Side-chain replacements in a nanobody against a DUF4945 protein

The target is a DUF4945 domain-containing protein from Flavobacteriaceae.

Target sequence: MKKYVFYIFIWSLLLCSGCYDDDIITSKPGEPIDPVSNLAANAEGDQVNLSWDLPSAYPENVIEPVSVLIHVSVDGRREGGSITLEDNAVSYTYSPYDPAKTYRFTVKVMAHAEPSEDYQSGLFYSPGSTIEL

Starting nanobody, numbered sequentially along the chain: QVQLVESGGGLVQVGGSLRLSCVVSGSISNSNFMGWYRQAPGKRREMVADISSSGKPFYAGSVKGRFTISRDNAKKTSYLQMNNVKPEDTGVYYCRLQGESQYWGQGTQVTVSS

Here is the predicted structure of the unmutated complex.
Amino acid sequence: MKKYVFYIFIWSLLLCSGCYDDDIITSKPGEPIDPVSNLAANAEGDQVNLSWDLPSAYPENVIEPVSVLIHVSVDGRREGGSITLEDNAVSYTYSPYDPAKTYRFTVKVMAHAEPSEDYQSGLFYSPGSTIEL
Amino acid sequence: QVQLVESGGGLVQVGGSLRLSCVVSGSISNSNFMGWYRQAPGKRREMVADISSSGKPFYAGSVKGRFTISRDNAKKTSYLQMNNVKPEDTGVYYCRLQGESQYWGQGTQVTVSS
């Protein structure tokens, strides 16, 4: 048998590992959440004003309002833990800002979803949008 | 290393109450979600409740109004108060911590009997 056919057969067996339990409804992972758009950063004195737009639509089973997760790196090093903003946040003011340093902000949508026909319930993240100052 | 230790599972009569606890050990960020998921035989694992570090709760529609999630940040502990339990609440309940990384407990069995 060709090696290529063998890989396809093994892959099919892995997909069927949950199929022999008739009571299990296999669902896809969470439906993808679109990233924020129009991410902007404006330095004002010792602060950085971040702003973004939330997606115009979410998967049907997403529970609104959504949250926003922000990661900050300073001179290539992660600064502290994540920042979580609630209630459909569209802006954040970061301090302290030192213009001699390089700041990287990564912003993700973070949302809970109910189970649906095709998708799992849980807490899900969008891809990150990143901006550097 | 982060570990999650669940307690409070067991047998409960229909209409009764049960309280689950999950203690997190190890170093974690302060910006996280602590949650409870469940898996019944023959079903997929589903979210039951989740709670943000600021204390904002989220519930699956099937448990809203009957279950209450809470957390004590100083003790790194979440609680799931299960009231007016139904047979469909039977399953293995898993504690989850979602921060920079995702962590799961080992699960605790809840069985609702008539």

All structures and effects on binding described here were predicted by computation, and none was measured.

The first design carried Asp50Pro in the nanobody's CDR2, where the aspartate lay against the target's His112 and hydrogen-bonded to it. It ranked far lower than the starting nanobody, and no reliable binding pose emerged. Proline cannot make that side-chain bond and also restricts the backbone, so either effect could have been responsible.

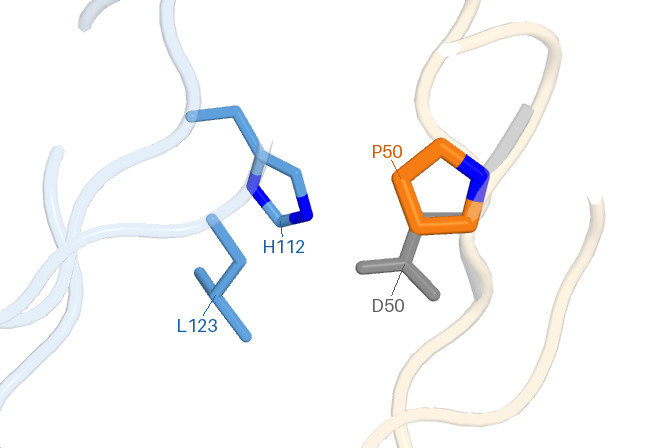
Asp50Pro overlaid on the earlier pose near His112 and Leu123, with the old side chain gray, the new one orange and target residues blue. Here and below, any dashes link polar atoms that lie close in one sampled model; only those that persist from model to model count as bonds in the text.

Gln98Asp, in CDR3, replaced a glutamine that rested against the target's Leu123. The replacement was predicted to be neutral and was not kept. The aspartate still touched Leu123 and added a hydrogen bond to the target's Tyr125. An extra bond need not help, perhaps because a charged group gives up favorable contacts with water to form it.

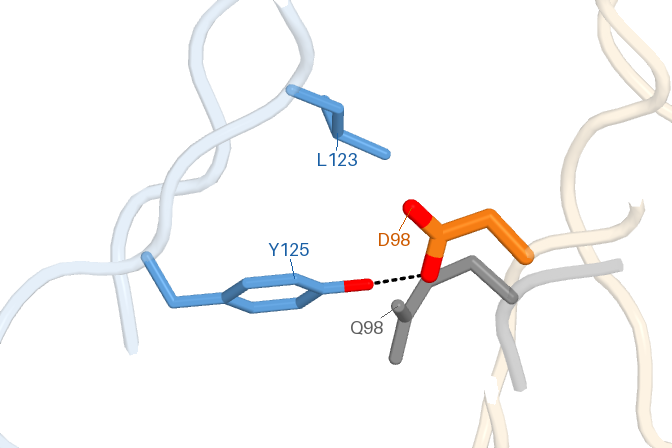
Gln98Asp beside the target's Leu123 and Tyr125.

Lys56Ser + Glu100Ser changed two charged residues. Lys56 in CDR2 touched the target's Glu86 and formed a salt bridge with its Asp87, while Glu100 in CDR3 paired with the target's Arg78. The calculation disfavored this design relative to the start, and its pose was uncertain. Short, neutral serines can replace neither salt bridge, but the double change could not show which loss mattered.

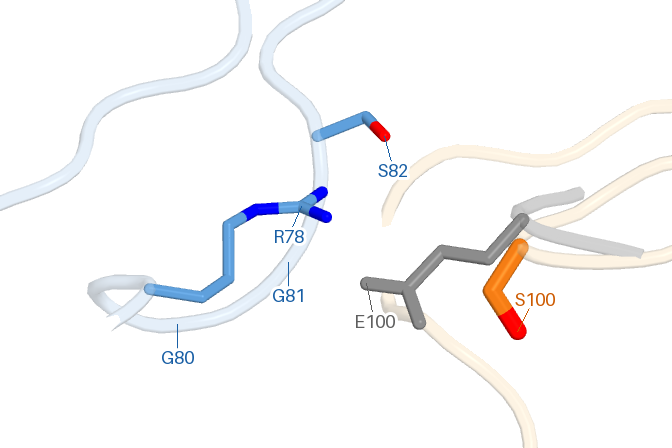
Glu100Ser overlaid on the earlier pose near the target's Arg78 and Ser82.

Arg96Thr altered a CDR3 residue that only grazed the target's Leu123. This design ranked higher and became the best design so far. The threonine made no lasting contact itself, but the nanobody's Ser31, Phe58 and Glu100 gained contacts with the target's Thr84, Ile63 and Ser82, respectively. Removing a long, charged side chain with no partner on the target may have let the surrounding surface settle closer.

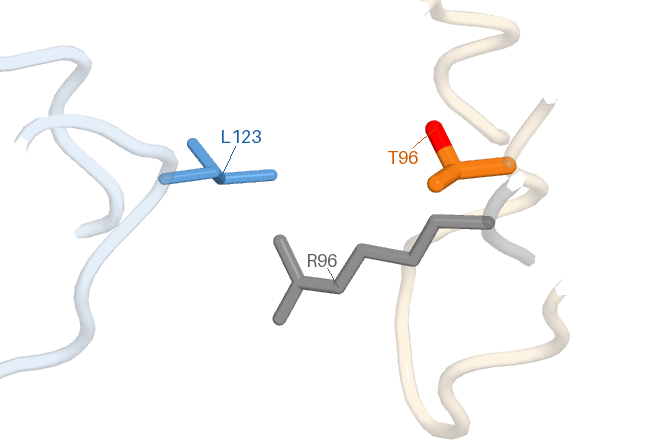
Arg96Thr near the target's Leu123.

With Thr96 in place, Asp50Gly removed the side chain that touched and hydrogen-bonded to the target's His112. It was predicted to be strongly deleterious, and the nanobody could not be placed with confidence. Since flexible glycine and rigid proline both fared badly, the likely common cause was the loss of the aspartate's contact with this strand histidine.

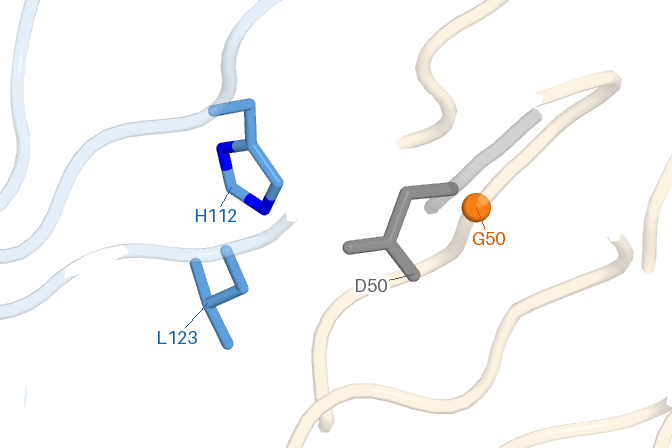
Asp50Gly near the target's His112 and Leu123.

In CDR1, Ser31Asp replaced a serine that leaned on the target's Thr84. The design ranked lower than the best design so far. The aspartate hydrogen-bonded to Thr84 and touched the target's Ser82, and the nanobody's Lys56 gained contact with the target's Glu86. However, framework Tyr37 lost a hydrogen bond to the backbone of the target's Leu123, and Glu100 lost contact with Ser82. Accommodating a larger, charged residue apparently cost more elsewhere than it gained locally.

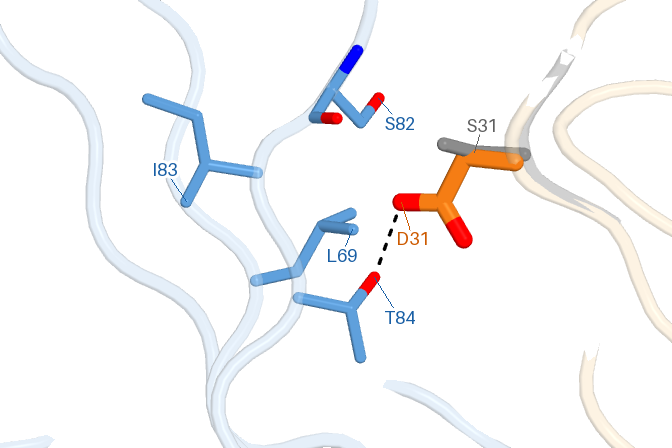
Ser31Asp near the target's Ser82 and Thr84, with the old binder overlaid on the new pose.

Lys56Ser was next made alone on the Thr96 design, where the lysine lay against the target's Asp87 and formed a salt bridge with it. The calculation strongly disfavored it and gave no dependable pose. This isolated the lysine's contribution, suggesting that a long, positive side chain suited the acidic target loop containing Glu86 and Asp87.

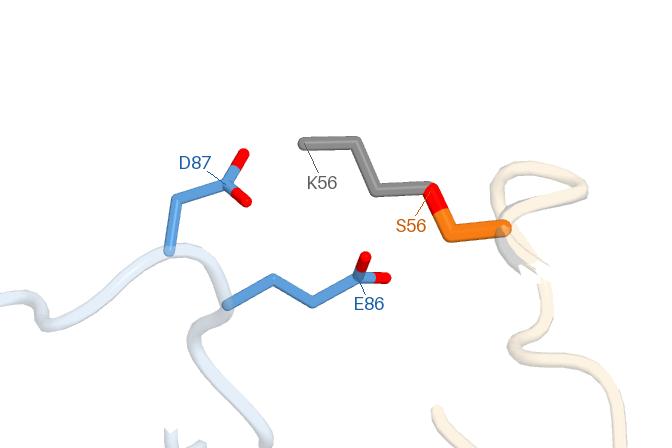
Lys56Ser overlaid on the earlier pose beside the target's Glu86 and Asp87.

Asp50Arg + Tyr59Leu changed the hydrogen-bond partner of the target's His112 along with a CDR2 tyrosine that just brushed the target's Ile63 and Glu114. The pair ranked far lower than the best design so far, with the binding mode unresolved. Arginine reverses the charge and adds bulk, which fits the earlier sensitivity of position 50, although the leucine may also have contributed.

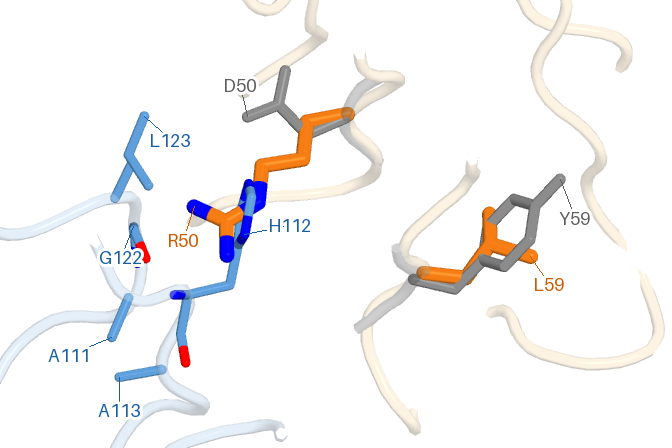
Asp50Arg + Tyr59Leu overlaid on the earlier pose near the target's His112, Gly122 and Leu123.

Ser52Arg + Lys56Thr replaced two CDR2 residues, a serine hydrogen-bonded to the target's Glu86 and the lysine paired with its Asp87. This combination was predicted to be highly deleterious and yielded no trustworthy pose. A positive charge at position 52 evidently did not make up for the one removed at 56. The arginine may also have been too bulky, but the two effects could not be separated.

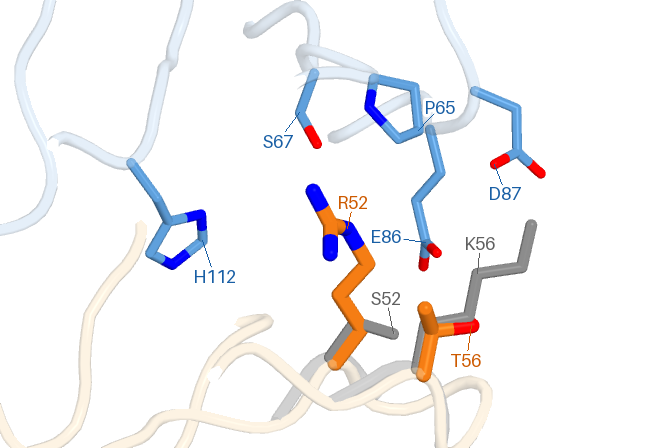
Ser52Arg + Lys56Thr overlaid on the earlier pose near the target's Pro65, Glu86 and Asp87.

Ser31Gly removed the CDR1 side chain that rested on the target's Thr84. The calculation favored it, and it joined Thr96 in the best design so far. Glycine had no persistent contact, but the neighboring Asn32 now met Thr84, and the nanobody's Gln102 hydrogen-bonded to the target's Tyr125. Taken with the aspartate result, this suggested that CDR1 fitted best with a small, flexible residue here.

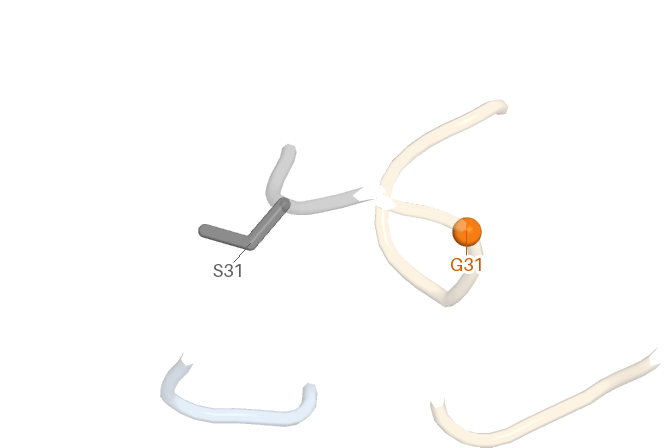
Ser31Gly with the old binder overlaid on the new pose and no target residue close enough to be drawn.

On this background, Asp50Gln + Ser53Lys replaced the aspartate bonded to the target's His112 and a CDR2 serine at the very edge of contact with the target's Glu86. The design ranked much lower. Gln50 still touched His112 but made no hydrogen bond, and Lys53 formed no salt bridge with Glu86. Although Glu100 gained a bond to the target's His71, the nanobody's Tyr37 and Gln102 lost their bonds to the target's Leu123 and Tyr125, and its Met47 lost contact with the target's Gly122. Merely touching His112 seemed insufficient, though the lysine may have shared the blame.

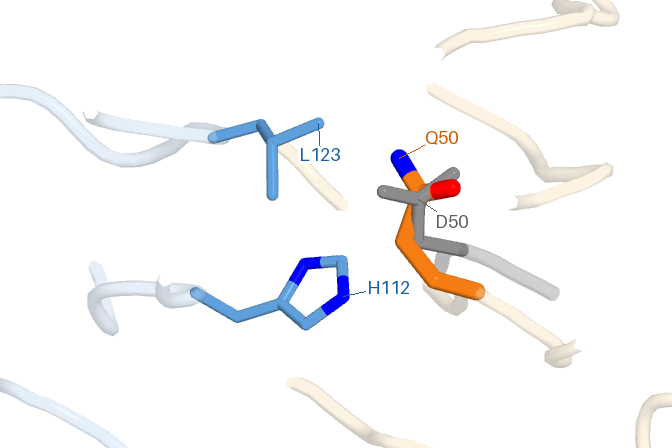
Asp50Gln beside the target's His112 and Leu123.

Lys56Ser was then tested with both Gly31 and Thr96 present, the lysine again forming a salt bridge with the target's Asp87. It was predicted to be strongly deleterious, leaving the pose in doubt. The change in CDR1 had apparently not relieved the dependence on this charge pair.

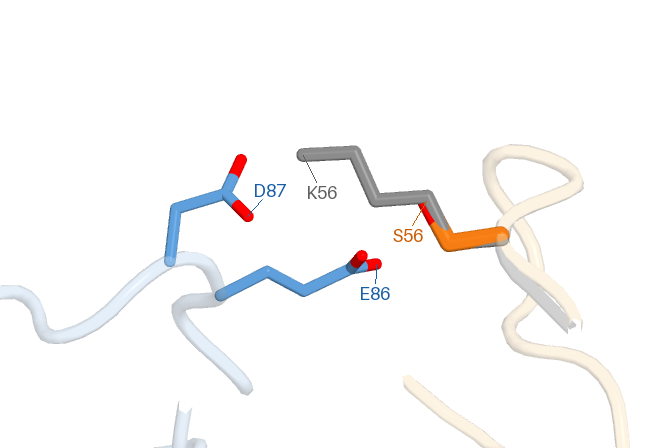
Lys56Ser overlaid on the earlier pose near the target's Glu86 and Asp87.

Ser54Leu replaced a CDR2 serine that hydrogen-bonded to the target's Glu86. Against the best design so far it ranked far lower, and no convincing complex was found. Leucine has no hydroxyl to offer and would put a bulky hydrophobic group beside a carboxylate, probably a poor match for this acidic loop.

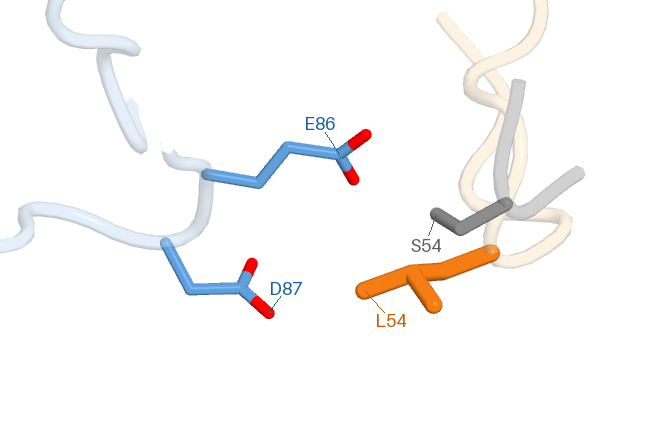
Ser54Leu beside the target's Glu86 and Asp87.

Gly99Pro changed a CDR3 glycine whose backbone hydrogen-bonded to the target's Tyr125. The calculation disfavored it by a wide margin. Proline pressed against the target's Leu69 and Tyr125, but the backbone bond disappeared and the pose shifted. The nanobody's Gly31 and Gln98 gained bonds to the target's Thr84 and Tyr125, while Asn32 lost Thr84 and Tyr37 lost the target's Gly122 and Leu123. Proline's rigid ring and lack of an amide hydrogen probably prevented the original fit.

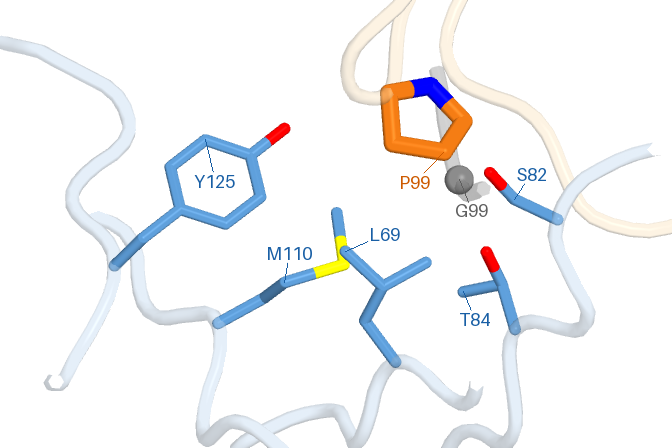
Gly99Pro among the target's Leu69, Thr84, Met110 and Tyr125.

Ser52Gly + Gln98Ala shortened the CDR2 serine bonded to the target's Glu86 and the CDR3 glutamine lying against its Leu123. The pair was predicted to be beneficial and was kept. Gly52 only skimmed Glu86, and Ala98 lightly touched the target's Leu123 and Tyr125. The backbones of the nanobody's Asn30 and Gly31 now hydrogen-bonded to the target's Thr84, and Phe33 reached the target's Ser67. In exchange, Asn32, Phe33 and Met47 lost contact with the target's Thr84, Leu123 and Gly122, respectively. Smaller side chains may have allowed CDR1 to seat against the Thr84 strand, but neither replacement could be credited alone.

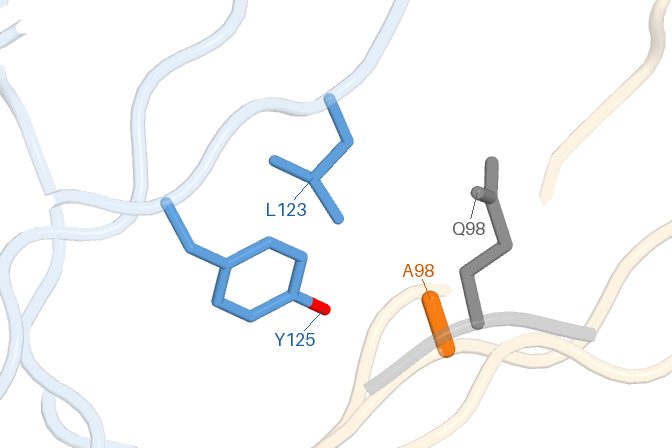
Gln98Ala near the target's Leu123 and Tyr125.

The best design overall carried Ser31Gly + Ser52Gly + Arg96Thr + Gln98Ala. It ranked far higher than the starting nanobody, and its interface was predicted with confidence.

Final sequence: QVQLVESGGGLVQVGGSLRLSCVVSGSISNGNFMGWYRQAPGKRREMVADIGSSGKPFYAGSVKGRFTISRDNAKKTSYLQMNNVKPEDTGVYYCTLAGESQYWGQGTQVTVSS

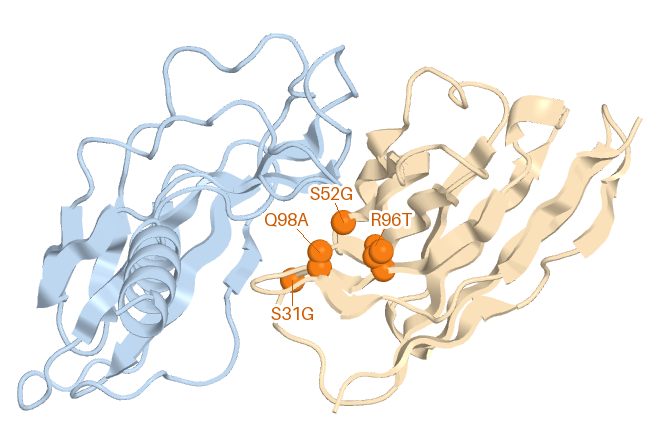
The final complex, with the target pale blue, the nanobody pale orange and the side chains that differ from the start shown as orange spheres.

The predictions favor a binder that surrounds the target's His112, with Asp50 supplying a hydrogen bond and the nanobody's Phe33, Met47 and Phe58 supplying hydrophobic contact. Facing the target's Glu86 loop, they favor a small hydrogen-bonding residue at position 54 and lysine at 56. That lysine lay against the target's Pro65 in the final model, without its earlier salt bridge, so its role may go beyond charge. In CDR3, the final interface used the Gly99 backbone to bond to the target's Tyr125 and Glu100 to pair with its Arg78, while framework Tyr37 bonded to the backbone of the target's Leu123.

Elsewhere the predictions favor less bulk: glycine at 31, threonine at 96, and glycine at 52 together with alanine at 98, a combination that left the CDR1 backbone bonded to the target's Thr84. They argue against replacing Asp50, shortening Lys56, or placing a large hydrophobic residue at 54, aspartate at 31 or proline at 99. Every replacement that was kept made a side chain smaller, and new contacts made by a replaced residue were no guarantee of a higher rank.